An arginine in a loop of the target, a helix-turn-helix protein from Streptosporangiaceae, sits among aromatic and acidic side chains of the starting antibody Fv. All structures and binding effects described here are computed, and none has been measured.

Target sequence: MPPTIRLRDGADERLKKAFALDTDTALANHIGVDQGHYSRILNGRTSPGPSFQARLLIAAEKLGIDFYDLFEVVPDPDLQDT

Starting Fv: VH: QVQLQESGPGLVKPSETLSLTCTVSGGSVSGYFRHWGWIRQPPGKGLEWIGSIFPKGRTEYNPSLKSRVTISVDTSKNQFSLKMNSMTAADTAVYYCARQIEEYSDEDDGQYLVYFDYWGQGTLVTVSS VL: QSALTQPPSVSGAPGQRVAISCTGSSANTGTRYAVHWYQQLPRTAPKLLIYGNNKRPSGVPDRFSGSQSGTSASLVITGLQPEDEADYFCQSVDYSGKDLVFGTGTKVTVL

In silico complex, binder last:
């Protein structure tokens, strides 16, 4: 598998707090992404694509939260043996 | 390269529980984006998805089998397992473990790609009456 | 959970073209979920042949091609070879996004 991006652990809690939202569903709706897709990304099931990344960064822009606050690079997910 | 090998009994009595294990080599059973599935094939018949396990122990099961199936991961042995209760002759099949891949692409009209790229060789399980 | 419908068998002479259809209901086709194809040689495990409707893994010859339109997908084998005699299964996910569904299977016979 090529290198990819994942959502950092705790990014959901940071954004829910910053937007005063109580649930992952409310956050997904706020940023305009499908709830099921958002849940897959949160749980480390699916890598976030360019559209997900852009929507999250747009929503977070006014909060001064940047890419590396929310996301990190996974160099090769098949080589992450921990 | 990831390799998978099924192990378990080849013969199960009716009403008993099937327990199969898949040993993963060349990669970790756990971690981000680690999806694993079980599929079966009755002799001379088609393929039937049994269930899948995802990170953090989340599972999805074939609705027709859900009441009697459990899939789990043992990270210390780098294995994932299938338990199926109340076996009958209709459950006689070759059982496969497989690596499941999930991709999502905005460029491909927002499609999910969910497929099995590596398969074990399969193990025949016979339920004798 | 409904299966994807495939013809039970197709046949062709060496060098000819065969096509295998894979048809779902409007609720469980490849519109949100791509269709994939597996080749199963006699007494072996299935092997991924086509993924993402039309992509070939490394090592799969370019005489194998796939397509998807609406509720149907198709696998085409051109330049049919004796070693292509096998069972072929399509696979996708139903509209719920949870249930993986295999096709009924097609036996390809090389005459």
């Amino acid at each position: 598998m090529p290198p990819t991006i994942r959502l950092r652990d705790g990014a959901d809690e940071r954004l829910k707090k910053a937007f005063a939202l109580d649930t992952d569903t409310a956050l997904a709706n706020h940023i305009g992404v499908d709830q099921g897709h958002y849940s897959r990304i949160l749980n480390g099931r699916t890598s976030p694509g360019p559209s997900f990344q852009a929507r999250l960064l747009i929503a977070a822009e006014k909060l001064g939260i940047d890419f590396y606050d929310l996301f990190e690079v996974v160099p090769d997910p098949d080589l992450q043996d921990t | 390269q990831v390799q998978l090998q099924e192990s378990g009994p080849g013969l199960v009595k009716p009403s008993e529980t099937l327990s199969l294990t898949c040993t993963v080599s060349g990669g970790s059973v756990s971690g981000y984006f680690r999806h694993w599935g079980w599929i079966r094939q009755p002799p001379g018949k088609g393929l039937e998805w049994i269930g899948s396990i995802f990170p953090k122990g989340r599972t999805e099961y074939n609705p027709s089998l859900k009441s009697r199936v459990t899939i789990s991961v043992d990270t210390s042995k780098n294995q994932f397992s299938l338990k199926m209760n109340s076996m009958t002759a209709a459950d006689t099949a070759v059982y496969y473990c497989a690596r499941q891949i999930e991709e999502y692409s905005d460029e491909d009209d927002g499609q999910y790609l969910v497929y099995f790229d590596y398969w074990g060789q399969g193990t025949l399980v016979t339920v004798s009456s | 959970q409904s299966a994807l419908t495939q013809p039970p068998s197709v046949s062709g002479a060496p060098g000819q073209r065969v096509a295998i259809s894979c048809t779902g209901s409007s609720a469980n086709t490849g519109t949100r979920y791509a269709v994939h194809w597996y080749q199963q040689l006699p007494r072996t495990a299935p092997k991924l042949l086509i993924y993402g409707n039309n992509k070939r893994p490394s090592g799969v010859p370019d005489r194998f091609s796939g397509s998807q339109s609406g509720t149907s997908a198709s696998l085409v084998i051109t330049g049919l070879q004796p070693e292509d005699e096998a069972d072929y299964f399509c696979q996708s996910v139903d509209y719920s996004g949870k249930d993986l569904v295999f096709g009924t299977g097609t036996k390809v016979t090389v005459l």

Numbering runs sequentially along each chain rather than by an antibody scheme. Binder residues are marked VH or VL, and unmarked residues, including that arginine, Arg45, are the target's. Each round is compared with the parent sequence, the best design up to that point.

## Round 1

VH H35N + VL N54S is computed to be strongly favorable and becomes the parent sequence. In CDR-H1, VH Asn35 keeps the histidine's contact with Arg45 and its hydrogen bond to that residue's backbone. VL position 54 has no consistent target partner before or after. Elsewhere, VH Glu102 gains a backbone hydrogen bond to Thr46, while VH Phe33 loses some packing. The smaller amide may let neighboring loops settle differently, but neither mutation is tested alone.

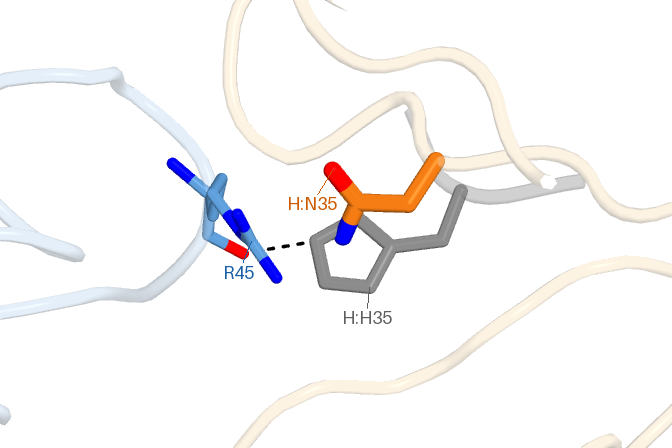
VH H35N beside Arg45, with the old side chain gray, the new one orange and the target blue. Only one of the repeated predictions is pictured each time, with dashes for its possible hydrogen bonds; the text counts only contacts that most of the models share.

## Round 2

VH Y104V + VL Y33I is computed to be unfavorable and is discarded. VH Val104 in CDR-H3 still meets His37 but no longer reaches Asp34. VL Ile33 in CDR-L1, lacking a hydroxyl, gives up the tyrosine's hydrogen bond to Arg40. Either loss could contribute.

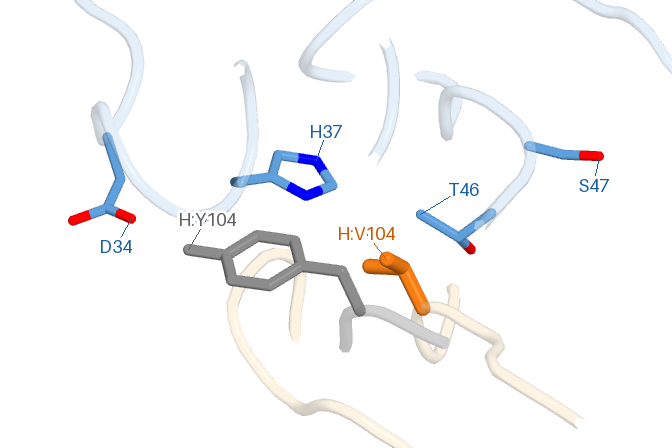
VH Y104V with target Asp34 and His37.

## Round 3

VH V114I + VL D99A, computed to be favorable, is carried forward. The longer VH Ile114 just grazes Arg40, VL position 99 remains without a stable contact, and VL Tyr33 loses its bond to Arg40. These contacts do not explain the gain.

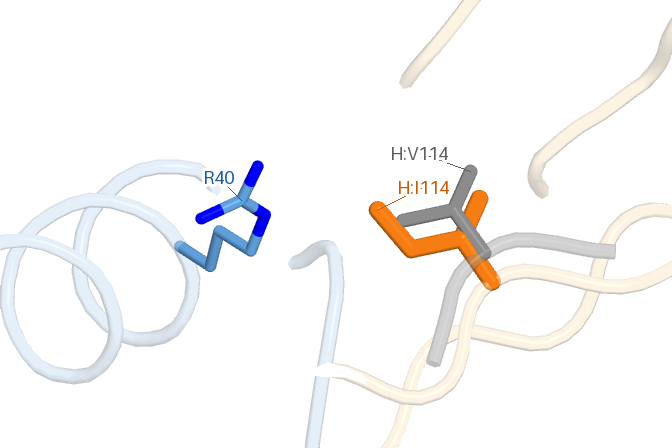
VH V114I near target Arg40.

## Round 4

The pair VH Y32D + D106K is computed to be strongly unfavorable, so the parent sequence stands. In the parent, VH Tyr32 lies against Arg6 and Gly44 and hydrogen-bonds to Arg6 and Asp9, while VH Asp106 bonds to the Ser51 backbone. The variant cannot be placed reliably on the target; removing the ring and reversing the charge are both plausible causes.

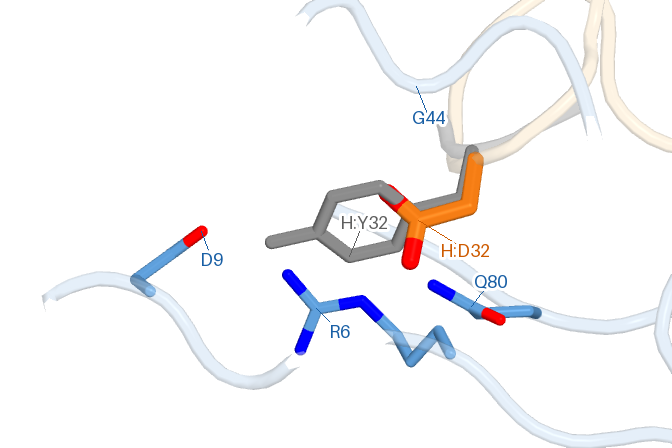
VH Y32D overlaid on the parent's pose, with Arg6, Asp9 and Gly44.

## Round 5

VH F33H + P55E is computed to be highly unfavorable and is dropped. VH His33 trades contact with Thr4 for Met1 and adds a bond to the Ser47 backbone. In CDR-H2, VH Glu55 replaces proline's packing against Gly44 with a salt bridge to Arg6, while VH Tyr32 loses its bonds to Arg6 and Asp9. The new polar contacts may not repay those displaced.

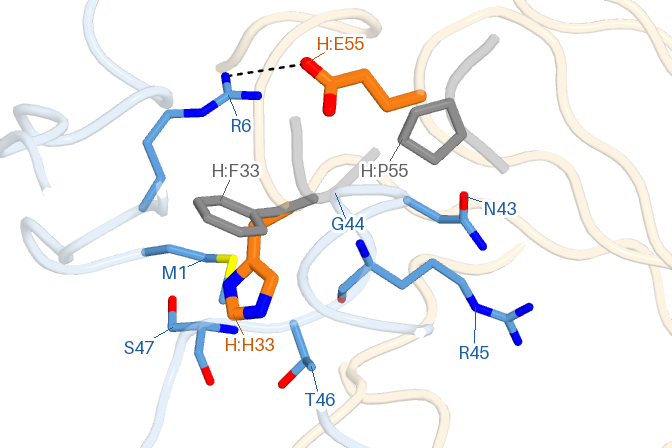
VH F33H + P55E with Met1, Arg6, Gly44 and Ser47.

## Round 6

Shortening two CDR-H3 side chains, VH E102D + Y104A, is computed to be strongly unfavorable and is not retained. VH Asp102 keeps the salt bridge to Arg45 but loses that to Arg40, suggesting that reach matters as well as charge. VH Ala104 only skims His37 and Thr46, where tyrosine rested against Asp34 and His37.

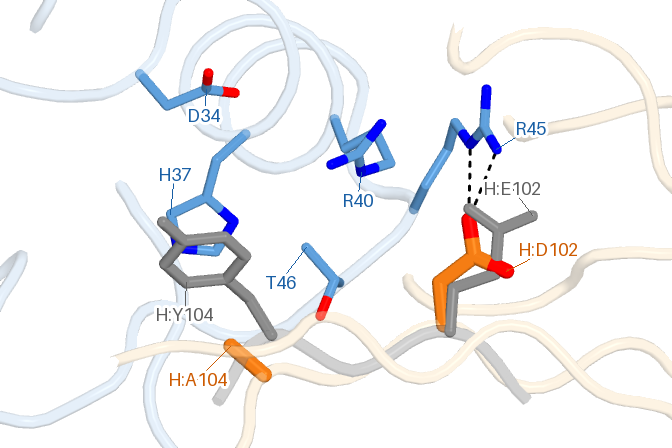
VH E102D + Y104A with Asp34, His37, Arg40 and Arg45.

## Round 7

VH R34Q + VL G97L is computed to be favorable, giving a new parent sequence. VH Gln34 preserves the hydrogen bond to the Pro77 backbone but sheds the arginine's contacts with Asp78 and Gln80. VH Phe33 picks up Met1, and VL Leu97, like the glycine before it, has no persistent partner. The contacts leave the improvement largely unexplained.

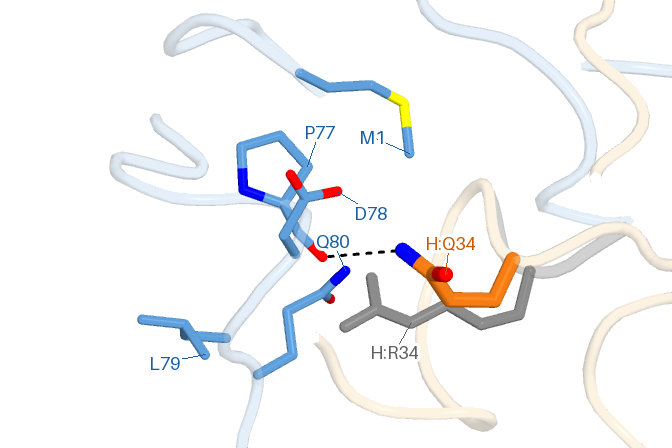
VH R34Q with Pro77, Asp78 and Gln80.

## Round 8

VH G31S + VL R32Y is computed to be markedly unfavorable and is set aside. VH Ser31 bonds to the backbone of Pro77 and Asp78, whereas glycine only brushed the target's C-terminal tail. VL Tyr32, however, forfeits the arginine's salt bridge to Asp34, and VH Tyr112 stops packing there. The losses around Asp34 may outweigh the added bonds.

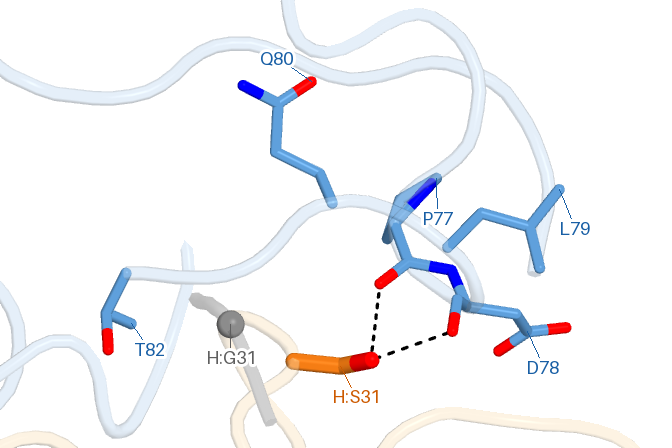
VH G31S with Pro77, Asp78, Gln80 and Thr82.

## Round 9

With VH Q34P + R99T, the effect is computed to be strongly unfavorable, and the parent sequence is kept. There, VH Gln34 bonds to the Pro77 backbone, and VH Arg99 touches Met1 and pairs with Asp78. No dependable complex emerges for the variant. Proline may distort CDR-H1, and threonine cannot supply the salt bridge.

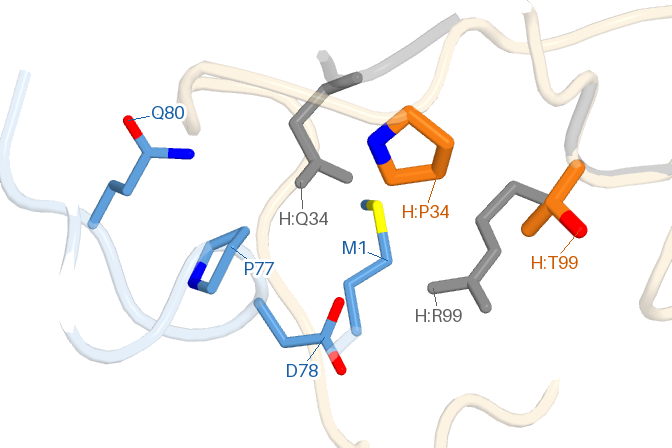
VH Q34P + R99T overlaid on the parent's pose, with Met1, Pro77 and Asp78.

## Round 10

VH S30L + E107D + D109G + VL T31S is computed to be favorable, and all four mutations are adopted. Where serine made only glancing contact with the tail, VH Leu30 rests against Asp81 and forms backbone hydrogen bonds with Thr82. The other positions show no lasting target contact in either form. Closer pairing with the tail could explain the gain, though indirect effects remain possible.

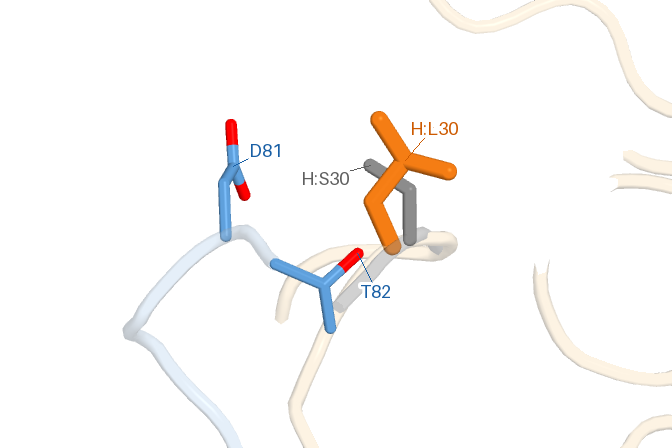
VH S30L with Asp81 and Thr82.

## Round 11

VH Y32F + N35H is computed to be unfavorable and is not adopted. By now VH Tyr32 nestles among Arg6, Val74 and the tail, and phenylalanine keeps the same partners. VH His35 likewise preserves the Arg45 contacts, although VH Phe33 shifts its packing from Arg45 to Gly44, which VH Pro55 releases. A preference for asparagine would agree with round 1, but the missing hydroxyl may also matter.

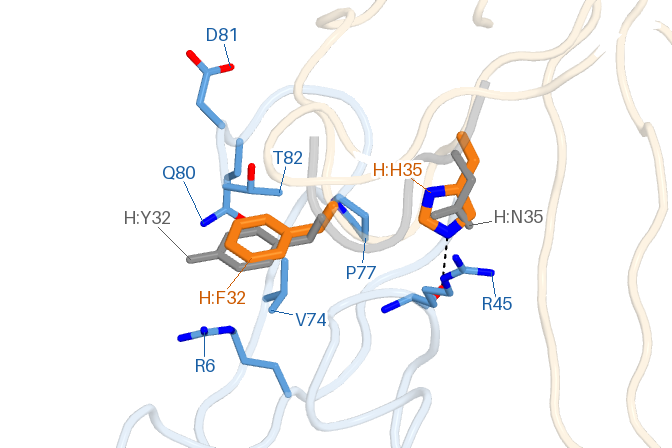
VH Y32F + N35H with Arg6, Arg45, Val74 and Pro77.

## Round 12

VH L30S + R58S is computed to be roughly neutral, leaving the parent sequence unchanged. VH Ser30 retains the backbone bonds with Thr82 and hydrogen-bonds to Asp81, while VH Ser58 loses the arginine's bond to Asn43. Unless the effects cancel, neither the leucine side chain nor the Asn43 bond seems essential.

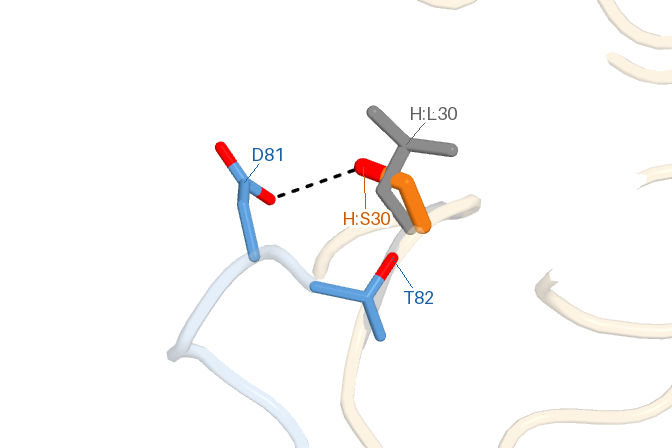
VH L30S with Asp81 and Thr82.

## Round 13

The combination VH Y104F + Y112L + I114G + VL Y33W is computed to be strongly unfavorable and is rejected. In the parent, these positions cover Asp34, Gly36, His37 and Arg40, with hydrogen bonds from VH Tyr112 to Asp34 and VL Tyr33 to Arg40. The variant's placement is uncertain. Lost hydroxyls and altered shape may spoil the fit along this helix, but no single mutation can be blamed.

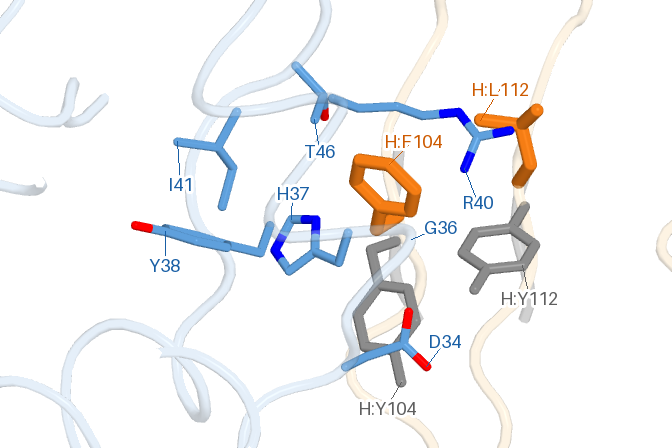
VH Y104F + Y112L overlaid on the parent's pose, with Asp34, Gly36, His37 and Arg40.

## Round 14

VH R99E + E102Y, computed to be highly unfavorable, is also discarded. The parent's salt bridges join VH Arg99 to Asp78 and VH Glu102 to Arg40 and Arg45. The variant yields no trustworthy arrangement, perhaps because one acid would face another while the arginines lose a countercharge.

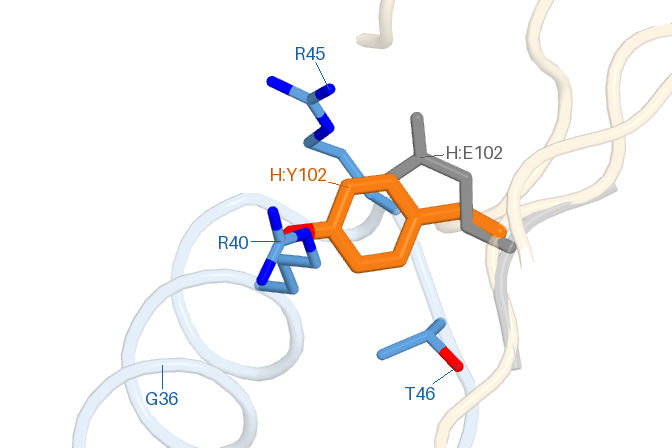
VH E102Y overlaid on the parent's pose, with Arg40, Arg45 and Thr46.

## Round 15

VH F33L + E102W is computed to be strongly unfavorable, and the parent sequence remains. VH Phe33 had lain between the target's N-terminal segment and the loop from Arg45 to Ser47. The variant's binding geometry is unresolved. Leucine may fill that space poorly, and tryptophan puts neutral bulk where glutamate paired with Arg40 and Arg45.

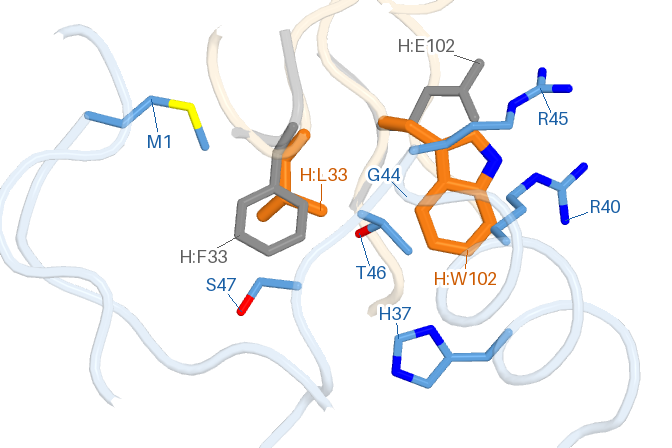
VH F33L + E102W overlaid on the parent's pose, with Met1, Arg40, Arg45 and Ser47.

## The resulting design

The best design comes from round 10 and is predicted to bind far more favorably than the start. It carries VH S30L + R34Q + H35N + E107D + D109G + V114I and VL T31S + N54S + G97L + D99A.

Final Fv: VH: QVQLQESGPGLVKPSETLSLTCTVSGGSVLGYFQNWGWIRQPPGKGLEWIGSIFPKGRTEYNPSLKSRVTISVDTSKNQFSLKMNSMTAADTAVYYCARQIEEYSDDDGGQYLIYFDYWGQGTLVTVSS VL: QSALTQPPSVSGAPGQRVAISCTGSSANTGSRYAVHWYQQLPRTAPKLLIYGNSKRPSGVPDRFSGSQSGTSASLVITGLQPEDEADYFCQSVDYSLKALVFGTGTKVTVL

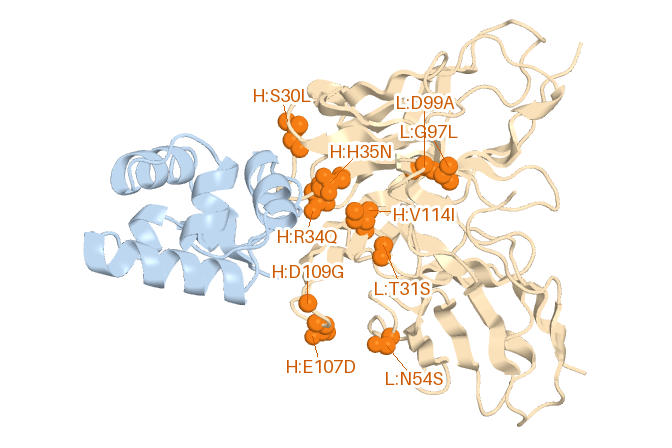
The final complex, with the target pale blue, the binder pale orange and side chains that differ from the start as orange spheres.

Because mutations always come in groups, preferences at single positions are inferred. Around Arg45, the predictions favor a glutamate at VH 102, long enough to reach Arg40 too, and a compact amide at VH 35. VH Phe54 and VH Glu60 also engage Arg45 but are untested. From Asp34 to Arg40, the favored partners are tyrosines at VH 104, VH 112 and VL 33, with a positive charge at VL 32. The target's terminal segments appear best served by VH Tyr32 and VH Phe33, backbone pairing with CDR-H1, and VH Arg99 opposite Asp78.

The predictions disfavor shrinking these aromatics, removing or reversing the paired charges, and adding polar contacts at the expense of established ones.